Interviewer: The target is a DUF3168 domain-containing protein from Paraburkholderia: MANSINAIVRVALDPLVDDRVFPGAAPPNTPTPYIAYQRVGGADSDTLDGISTTRNARMQVAVWSTSCEASTVLMDQAMAALCGDAIKGKPIGEPVDAYEEATKLYGSRLDISIWYST

The starting binder is a nanobody: QVQLVESGGGLVQAGGSLRLSCAASGITFSDYYMAWYRQDPGKQRALVARIINEGYPKYDDSVKGRFTISRDNAKNTVHLQMNSLKPEDTAVYYCNALRLLLAEEYWGQGTQVTVSS

The two are predicted to dock like this:
């Protein structure tokens, strides 16, 4: 099994939303709840010699649901899955609420720093 | 040194129930996602259920609503409660431990489940 950051995030979050976890954006008319993620950066390796296989990803996680309360609960679950002992992600700040007028959906976004090996 | 030991398999009538258990040793249990796979003769092992460290489960569609996976991080155990068993559930069931960040994986020896019609 290849150790990609996308696979790490997907495997951790799949159980929360019946596999409705999407890179970038969800397809149009995706049933709620769903989660989208994208890599938005990452910290440089502490070693500059290029031998290390450990990499950092700053992953933006966006959860979407039909109410503010549901999106907040889902973000708490996503944080538990990505920041717990198995993955040890570190949240960057606090979740930010969102509302998408076009879809009438409530969202929550958070960036999480994850170290992983390739 | 790492051991995953399954128990609880056996023969049961269709419609019956079994509870499988897996005891893990030689690993830091909280670092691992735990799973049950099953294998029919001549086929590849197939995921039945997985539970991440935080306790959120994922199930194959064929067992949703009938099987329940659970884990006890204090006792280093994972369980599969199998209800409403069908002859199609007959297989060898394997405990699996996956350390996703390191792509590190361990398997138990398997336990036979036989569901008679």
């Amino acid at each position: 099994m290849a150790n990609s950051i996308n696979a790490i995030v997907r495997v951790a979050l799949d159980p929360l939303v019946d596999d409705r976890v999407f890179p970038g954006a969800a397809p149009p008319n995706t049933p709620t709840p769903y989660i989208a993620y994208q890599r938005v950066g990452g910290a440089d390796s502490d070693t500059l010699d290029g031998i290390s296989t450990t990499r950092n990803a700053r992953m933006q996680v966006a959860v979407w649901s039909t109410s503010c309360e549901a999106s907040t609960v889902l973000m708490d679950q996503a944080m538990a899955a990505l920041c717990g002992d198995a993955i040890k992600g570190k949240p960057i700040g606090e979740p930010v609420d969102a509302y998408e007028e076009a879809t009438k959906l409530y969202g929550s976004r958070l960036d999480i720093s994850i170290w992983y090996s390739t | 040194q790492v051991q995953l030991v399954e128990s609880g398999g056996g023969l049961v009538q269709a419609g019956g129930s079994l509870r499988l258990s897996c005891a893990a040793s030689g690993i830091t249990f909280s670092d691992y996602y735990m799973a049950w796979y099953r294998q029919d003769p001549g086929k590849q092992r197939a995921l039945v259920a997985r539970i991440i460290n935080e306790g959120y489960p994922k199930y194959d569609d064929s067992v949703k609503g009938r099987f329940t996976i659970s884990r006890d991080n204090a006792k280093n155990t994972v369980h599969l409660q199998m209800n409403s068993l069908k002859p199609e559930d007959t297989a060898v069931y394997y405990c699996n431990a996956l350390r996703l960040l390191l792509a590190e994986e361990y398997w138990g020896q398997g336990t036979q489940v036989t569901v008679s019609s």

Numbering each chain sequentially, how does the binder sit?

Designer: Its CDR1 Tyr33 rests on target Val11 and Ala86, and Asp31 pairs with target Lys88. CDR2 lies against the target's helices, with Lys58 and framework Lys64 reaching acidic residues. In CDR3, Leu100 and Leu101 meet around target Ile8. All structures and binding outcomes here are computed, not measured.

Interviewer: With that as the template, is predicted binding after A103Y up, down or flat?

Designer: Sharply down. Ala103 in CDR3 only grazes target Met1 and Asn3, and the mutant has no reliable pose. A bulky, rigid ring may not fit beside the target's N-terminus.

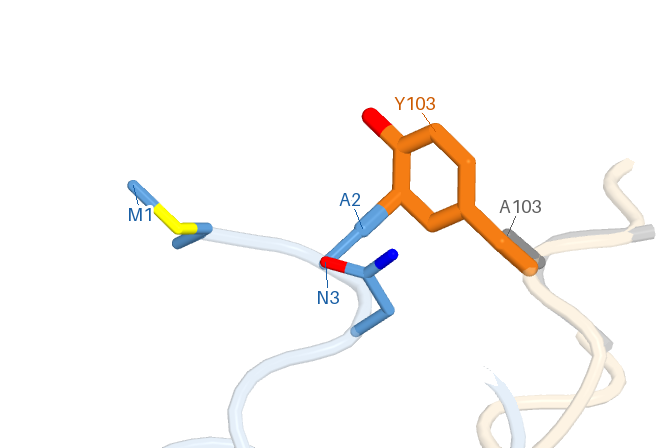
A103Y beside target Met1, Ala2 and Asn3, with the old side chain gray, the new one orange and target residues blue. Only one of the repeated predictions is pictured each time, with dashes for its possible hydrogen bonds; the text follows the consensus of the predictions, so the two can differ.

Interviewer: Would the D31S/L101M mutant be expected to bind less well than the template?

Designer: Yes, far less well, with no dependable placement. Serine cannot keep Asp31's salt bridge to target Lys88, and flexible methionine replaces a leucine nestled against target Ile8, Ile87 and Tyr116. Either edit could be responsible.

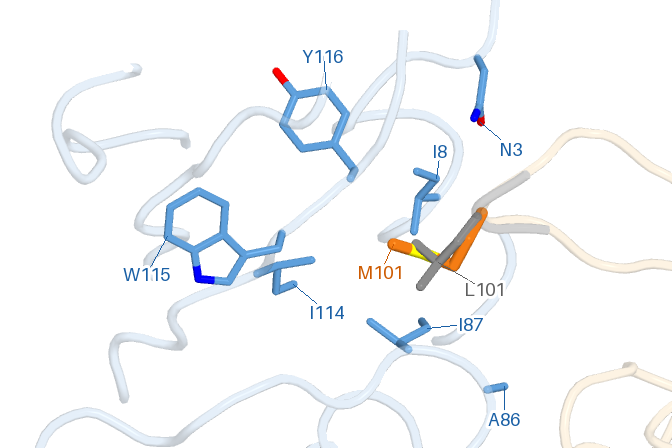
L101M near target Ile8, Ile87 and Tyr116.

Interviewer: Would P57R likely compromise the binder's hold?

Designer: Yes, severely, in the prediction. Pro57 in CDR2 merely brushes target Pro15, so lost contacts explain little. A long, charged arginine may be hard to accommodate, but the mutant's pose is too uncertain to tell.

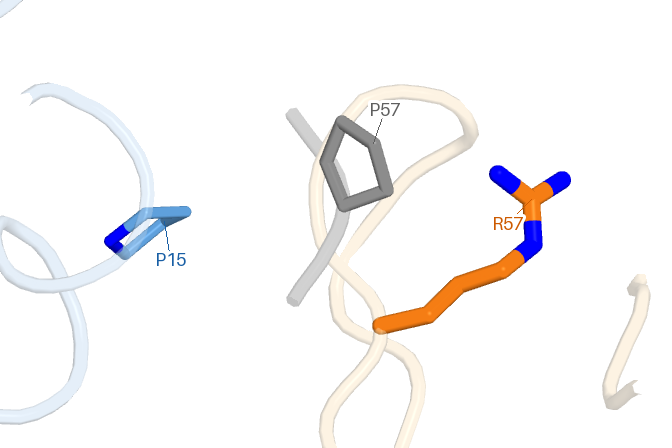
P57R beside target Pro15.

Interviewer: Can Y56L be regarded as beneficial for predicted engagement?

Designer: No, it is strongly detrimental. Tyr56 in CDR2 lies against target Pro15, Leu16 and Gln77. Leucine leaves no convincing complex, perhaps because this patch needs a broad aromatic face.

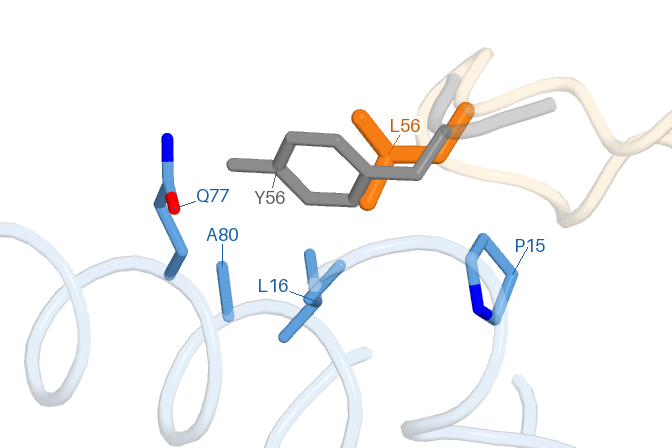
Y56L near target Pro15, Leu16, Gln77 and Ala80.

Interviewer: Which way does modelled binding go after L101S?

Designer: Down. Ser101 hydrogen-bonds to the backbone of target Ala86, and its own backbone bonds to that of target Ser117. It keeps target Ile87 but loses Ile8 and Tyr116, while binder Ile52 and Glu54 leave target Ala81. The new bonds apparently cannot repay the lost packing.

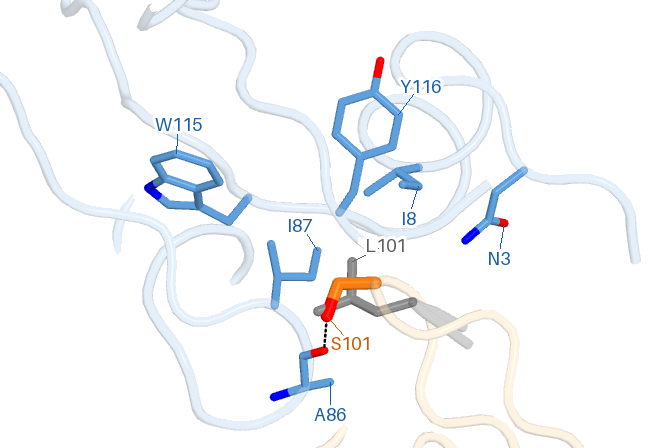
L101S near target Ile8, Ala86, Ile87 and Tyr116.

Interviewer: Is K58E/L101F predicted to bind less well than the template?

Designer: Yes, much less well, without a trustworthy pose. Lys58 forms salt bridges with target Asp14 and Asp19, which glutamate would likely repel. Phenylalanine may also crowd Leu101's site, and the two effects cannot be separated.

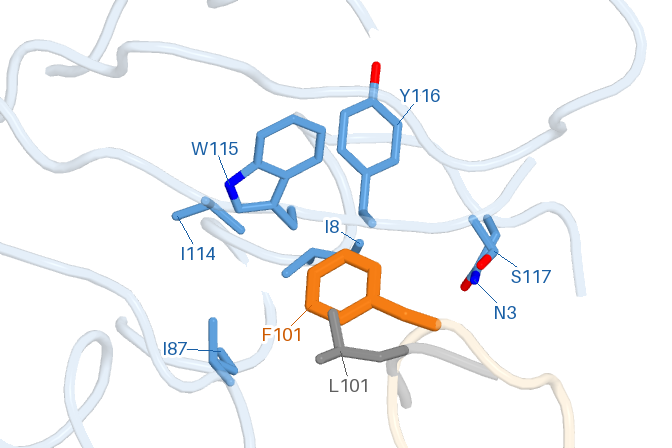
L101F, overlaid on the template's pose, near target Ile8, Ile87 and Tyr116.

Interviewer: Is Y33W likely to loosen the hold?

Designer: Yes, the modelled hold weakens greatly, and the binder has no clear placement. Tyr33 sits on target Val11 and Ala86, where tryptophan's double ring may be too wide.

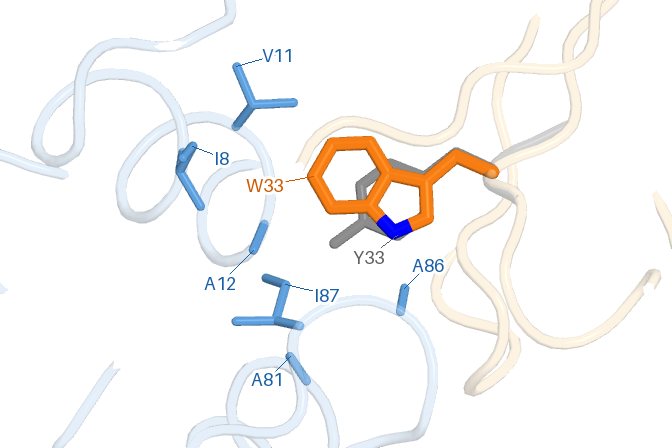
Y33W near target Val11, Ala12, Ala86 and Ile87.

Interviewer: Does I52L/Y56F benefit predicted engagement?

Designer: No, it does considerable harm. Leucine shifts the branching of Ile52, which touches target Ala81, and phenylalanine removes Tyr56's hydroxyl from a ring lying by target Gln77. Both changes are conservative, but no reliable pose remains to show which matters.

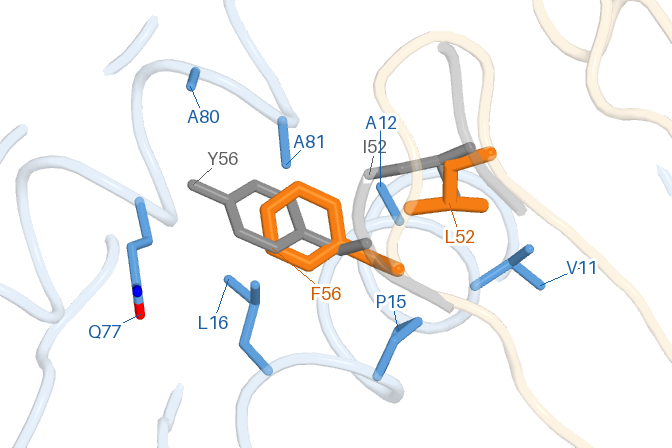
I52L/Y56F near target Pro15, Leu16, Gln77 and Ala81.

Interviewer: Is computed binding after S30D/E54D up, down or flat?

Designer: Far down, with the pose unresolved. Ser30 in CDR1 skims target Asp85 and Ala86, so aspartate there could bring like charges together. Shortening Glu54 in CDR2 could also cost its contact with target Ala80 and Ala81.

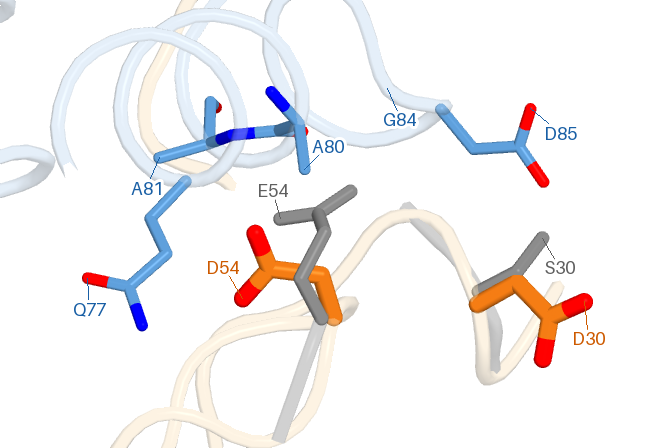
S30D/E54D, overlaid on the template's pose, near target Ala80, Ala81 and Asp85.

Interviewer: Would L100W be expected to bind less well?

Designer: Yes, far less well. Leu100 fits against Ile8 and Val11 on a target helix. Tryptophan gives no credible complex, which suggests that this nonpolar spot has limited room.

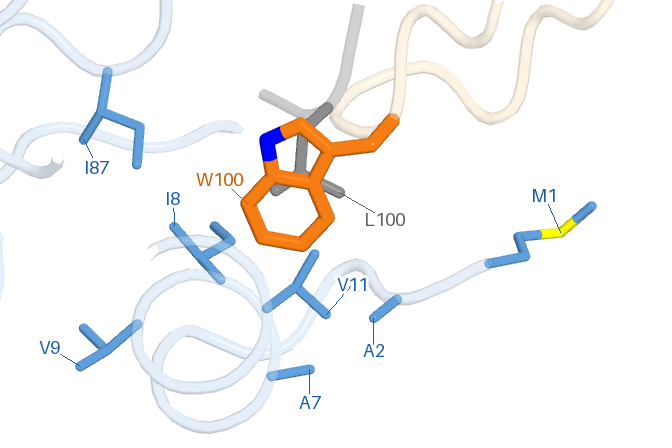
L100W near target Ala7, Ile8 and Val11.

Interviewer: Would L101T likely compromise the hold?

Designer: Unlikely; the predicted hold tightens. Thr101 keeps leucine's contacts with target Ile8, Ile87 and Tyr116 and adds a backbone-to-backbone hydrogen bond with target Ser117. Serine makes that bond too, so threonine's extra methyl probably preserves the packing that serine loses. This mutant becomes the template.

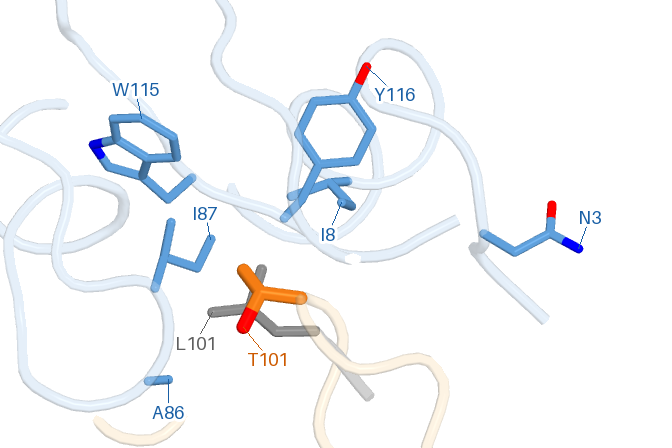
L101T near target Ile8, Ile87 and Tyr116.

Interviewer: Can P57A/A103L be considered beneficial?

Designer: Yes, predicted engagement improves. Ala57, like proline, hardly meets target Pro15, but Leu103 settles against target Asn3, Ser117 and Thr118, where alanine only skimmed the N-terminus. That added packing is a plausible cause, though neither edit appears alone. Both join L101T in the template.

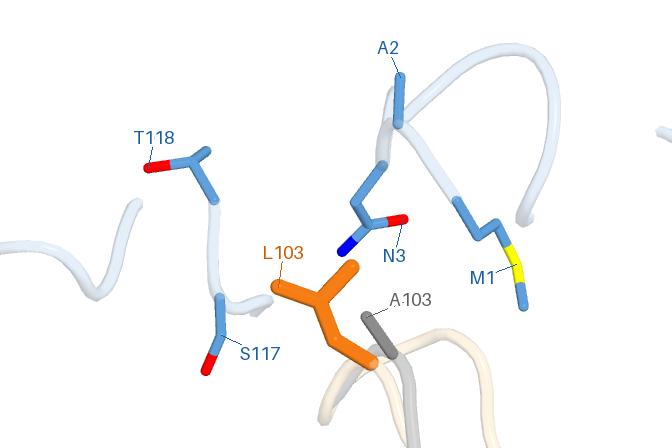
A103L near target Asn3, Ser117 and Thr118.

Interviewer: Where does predicted binding go after Y33I?

Designer: Steeply down. The template's Tyr33 covers target Val11, Ala12 and Ala86, whereas isoleucine scarcely reaches Val11 and Ala86. Binder Ser30 also loses a hydrogen bond to target Asp85. With tryptophan faring badly too, the site seems to need tyrosine's particular size and shape.

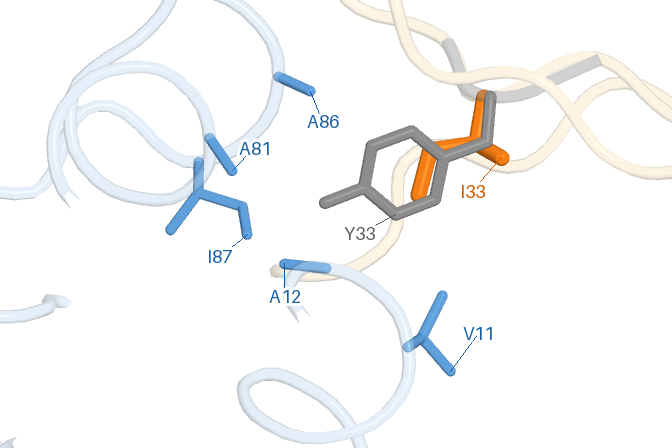
Y33I near target Val11, Ala12 and Ala86.

Interviewer: Is Y33H/L100Q expected to bind less well than the template?

Designer: Yes, by a wide margin, and its pose is uncertain. Tyr33 and Leu100 both cover target Val11. More polar replacements probably suit that hydrophobic surface poorly, though their separate costs are unknown.

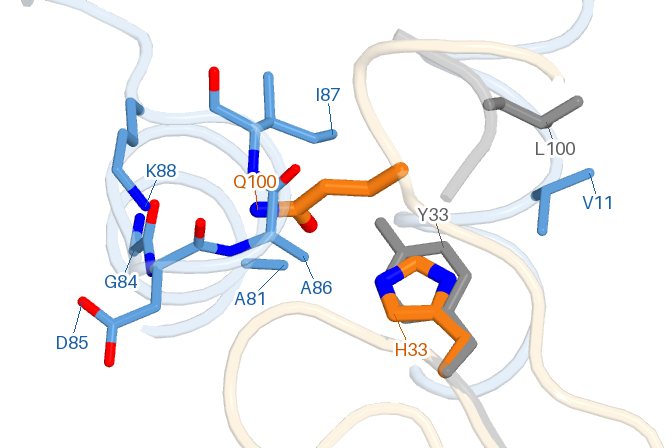
Y33H/L100Q, overlaid on the template's pose, near target Val11, Ala86 and Ile87.

Interviewer: Would D31R likely weaken the hold?

Designer: Yes, the modelled hold weakens. Asp31 sits near target Asp85 while forming its salt bridge with Lys88. Arginine leans on Asp85 but puts a positive charge by Lys88, and binder Leu103 slips off target Ser117. Pairing with the lysine seems worth more than avoiding the aspartate.

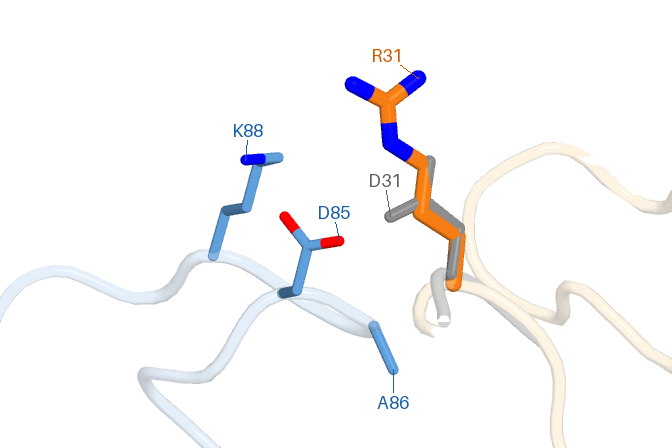
D31R near target Asp85, Ala86 and Lys88.

Interviewer: Is Y33R/R99F beneficial in the predictions?

Designer: No, it is very detrimental, leaving no dependable pose. Replacing Arg99 in CDR3 removes a like charge near target Lys88, but Y33R puts a charge against nonpolar target Val11, Ala12 and Ala86. Losing Tyr33 may suffice to explain it; R99F's own effect is unknown.

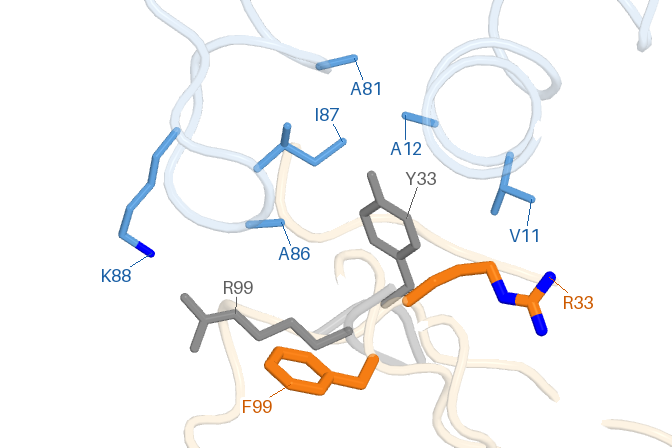
Y33R/R99F near target Val11, Ala12, Ala86 and Lys88.

Interviewer: Is modelled binding after Y56W/L100I up, down or flat?

Designer: About flat. Trp56 keeps target Leu16 and Gln77 and adds Pro15, which binder Lys58 stops touching. Ile100 retains target Ile8 and Val11 but lacks Leu100's backbone hydrogen bond to target Asn3. Gains and losses may cancel, and the template stays.

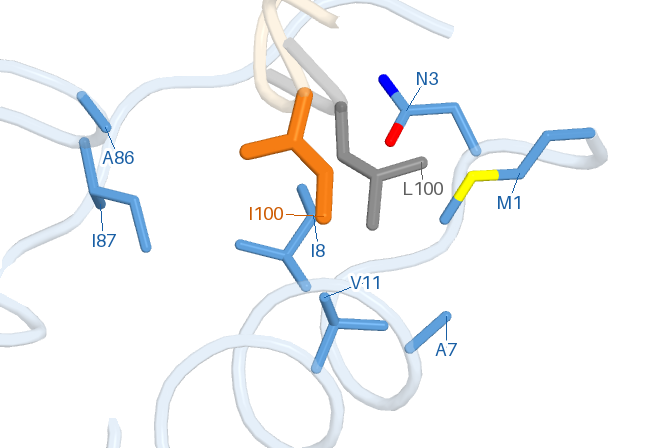
L100I near target Asn3, Ile8 and Val11.

Interviewer: Would D31F/T101S be predicted to bind less well?

Designer: Yes, far less well. Phe31 touches target Asp85 but gives up the Lys88 salt bridge. Ser101 keeps the backbone bond to target Ser117 and gains one to Ala86, yet loses packing against Ile8, Ile87 and Tyr116. Both losses plausibly contribute.

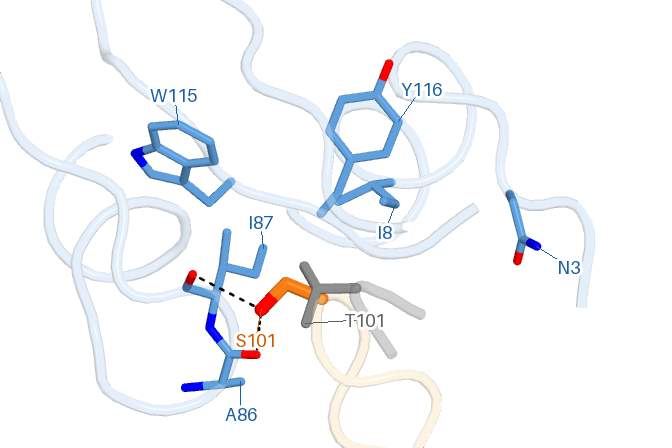
T101S near target Ile8, Ala86, Ile87 and Tyr116.

Interviewer: Which design is best overall?

Designer: The one carrying P57A/L101T/A103L, predicted to bind far better than the start, with a confidently modelled interface: QVQLVESGGGLVQAGGSLRLSCAASGITFSDYYMAWYRQDPGKQRALVARIINEGYAKYDDSVKGRFTISRDNAKNTVHLQMNSLKPEDTAVYYCNALRLTLLEEYWGQGTQVTVSS

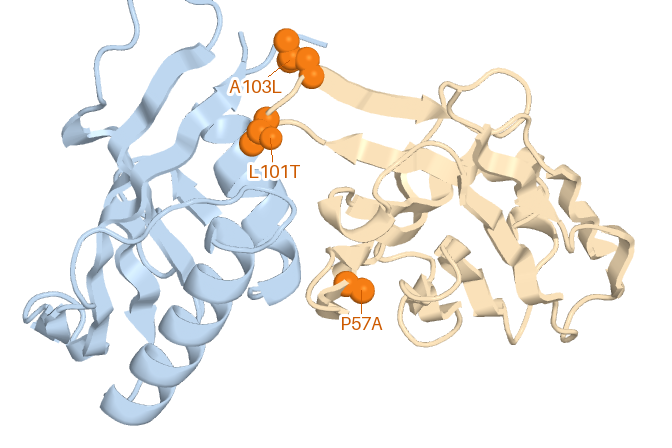
The final complex, with the target pale blue, the binder pale orange and side chains that differ from the start as orange spheres.

Interviewer: What does this target want from a binder?

Designer: The predictions favor closely fitted side chains over target Ile8, Val11, Ala86 and Ile87. On the binder, that means tyrosine at 33, a leucine-sized group at 100, and threonine at 101, which combines packing with a backbone bond to target Ser117. Leucine at 103, alongside alanine at 57, extends contact to the target's C-terminus. Position 56 seems to want a large aromatic, tyrosine or possibly tryptophan.

They also favor complementary charges: binder Asp31 facing target Lys88, and Lys58 facing target Asp14 and Asp19. Binder Lys64 pairs with target Asp18, though no mutant tests it. Avoid reversing those charges, putting tryptophan at 33 or 100, tyrosine at 103 or arginine at 57, and giving up nonpolar packing for a hydrogen bond.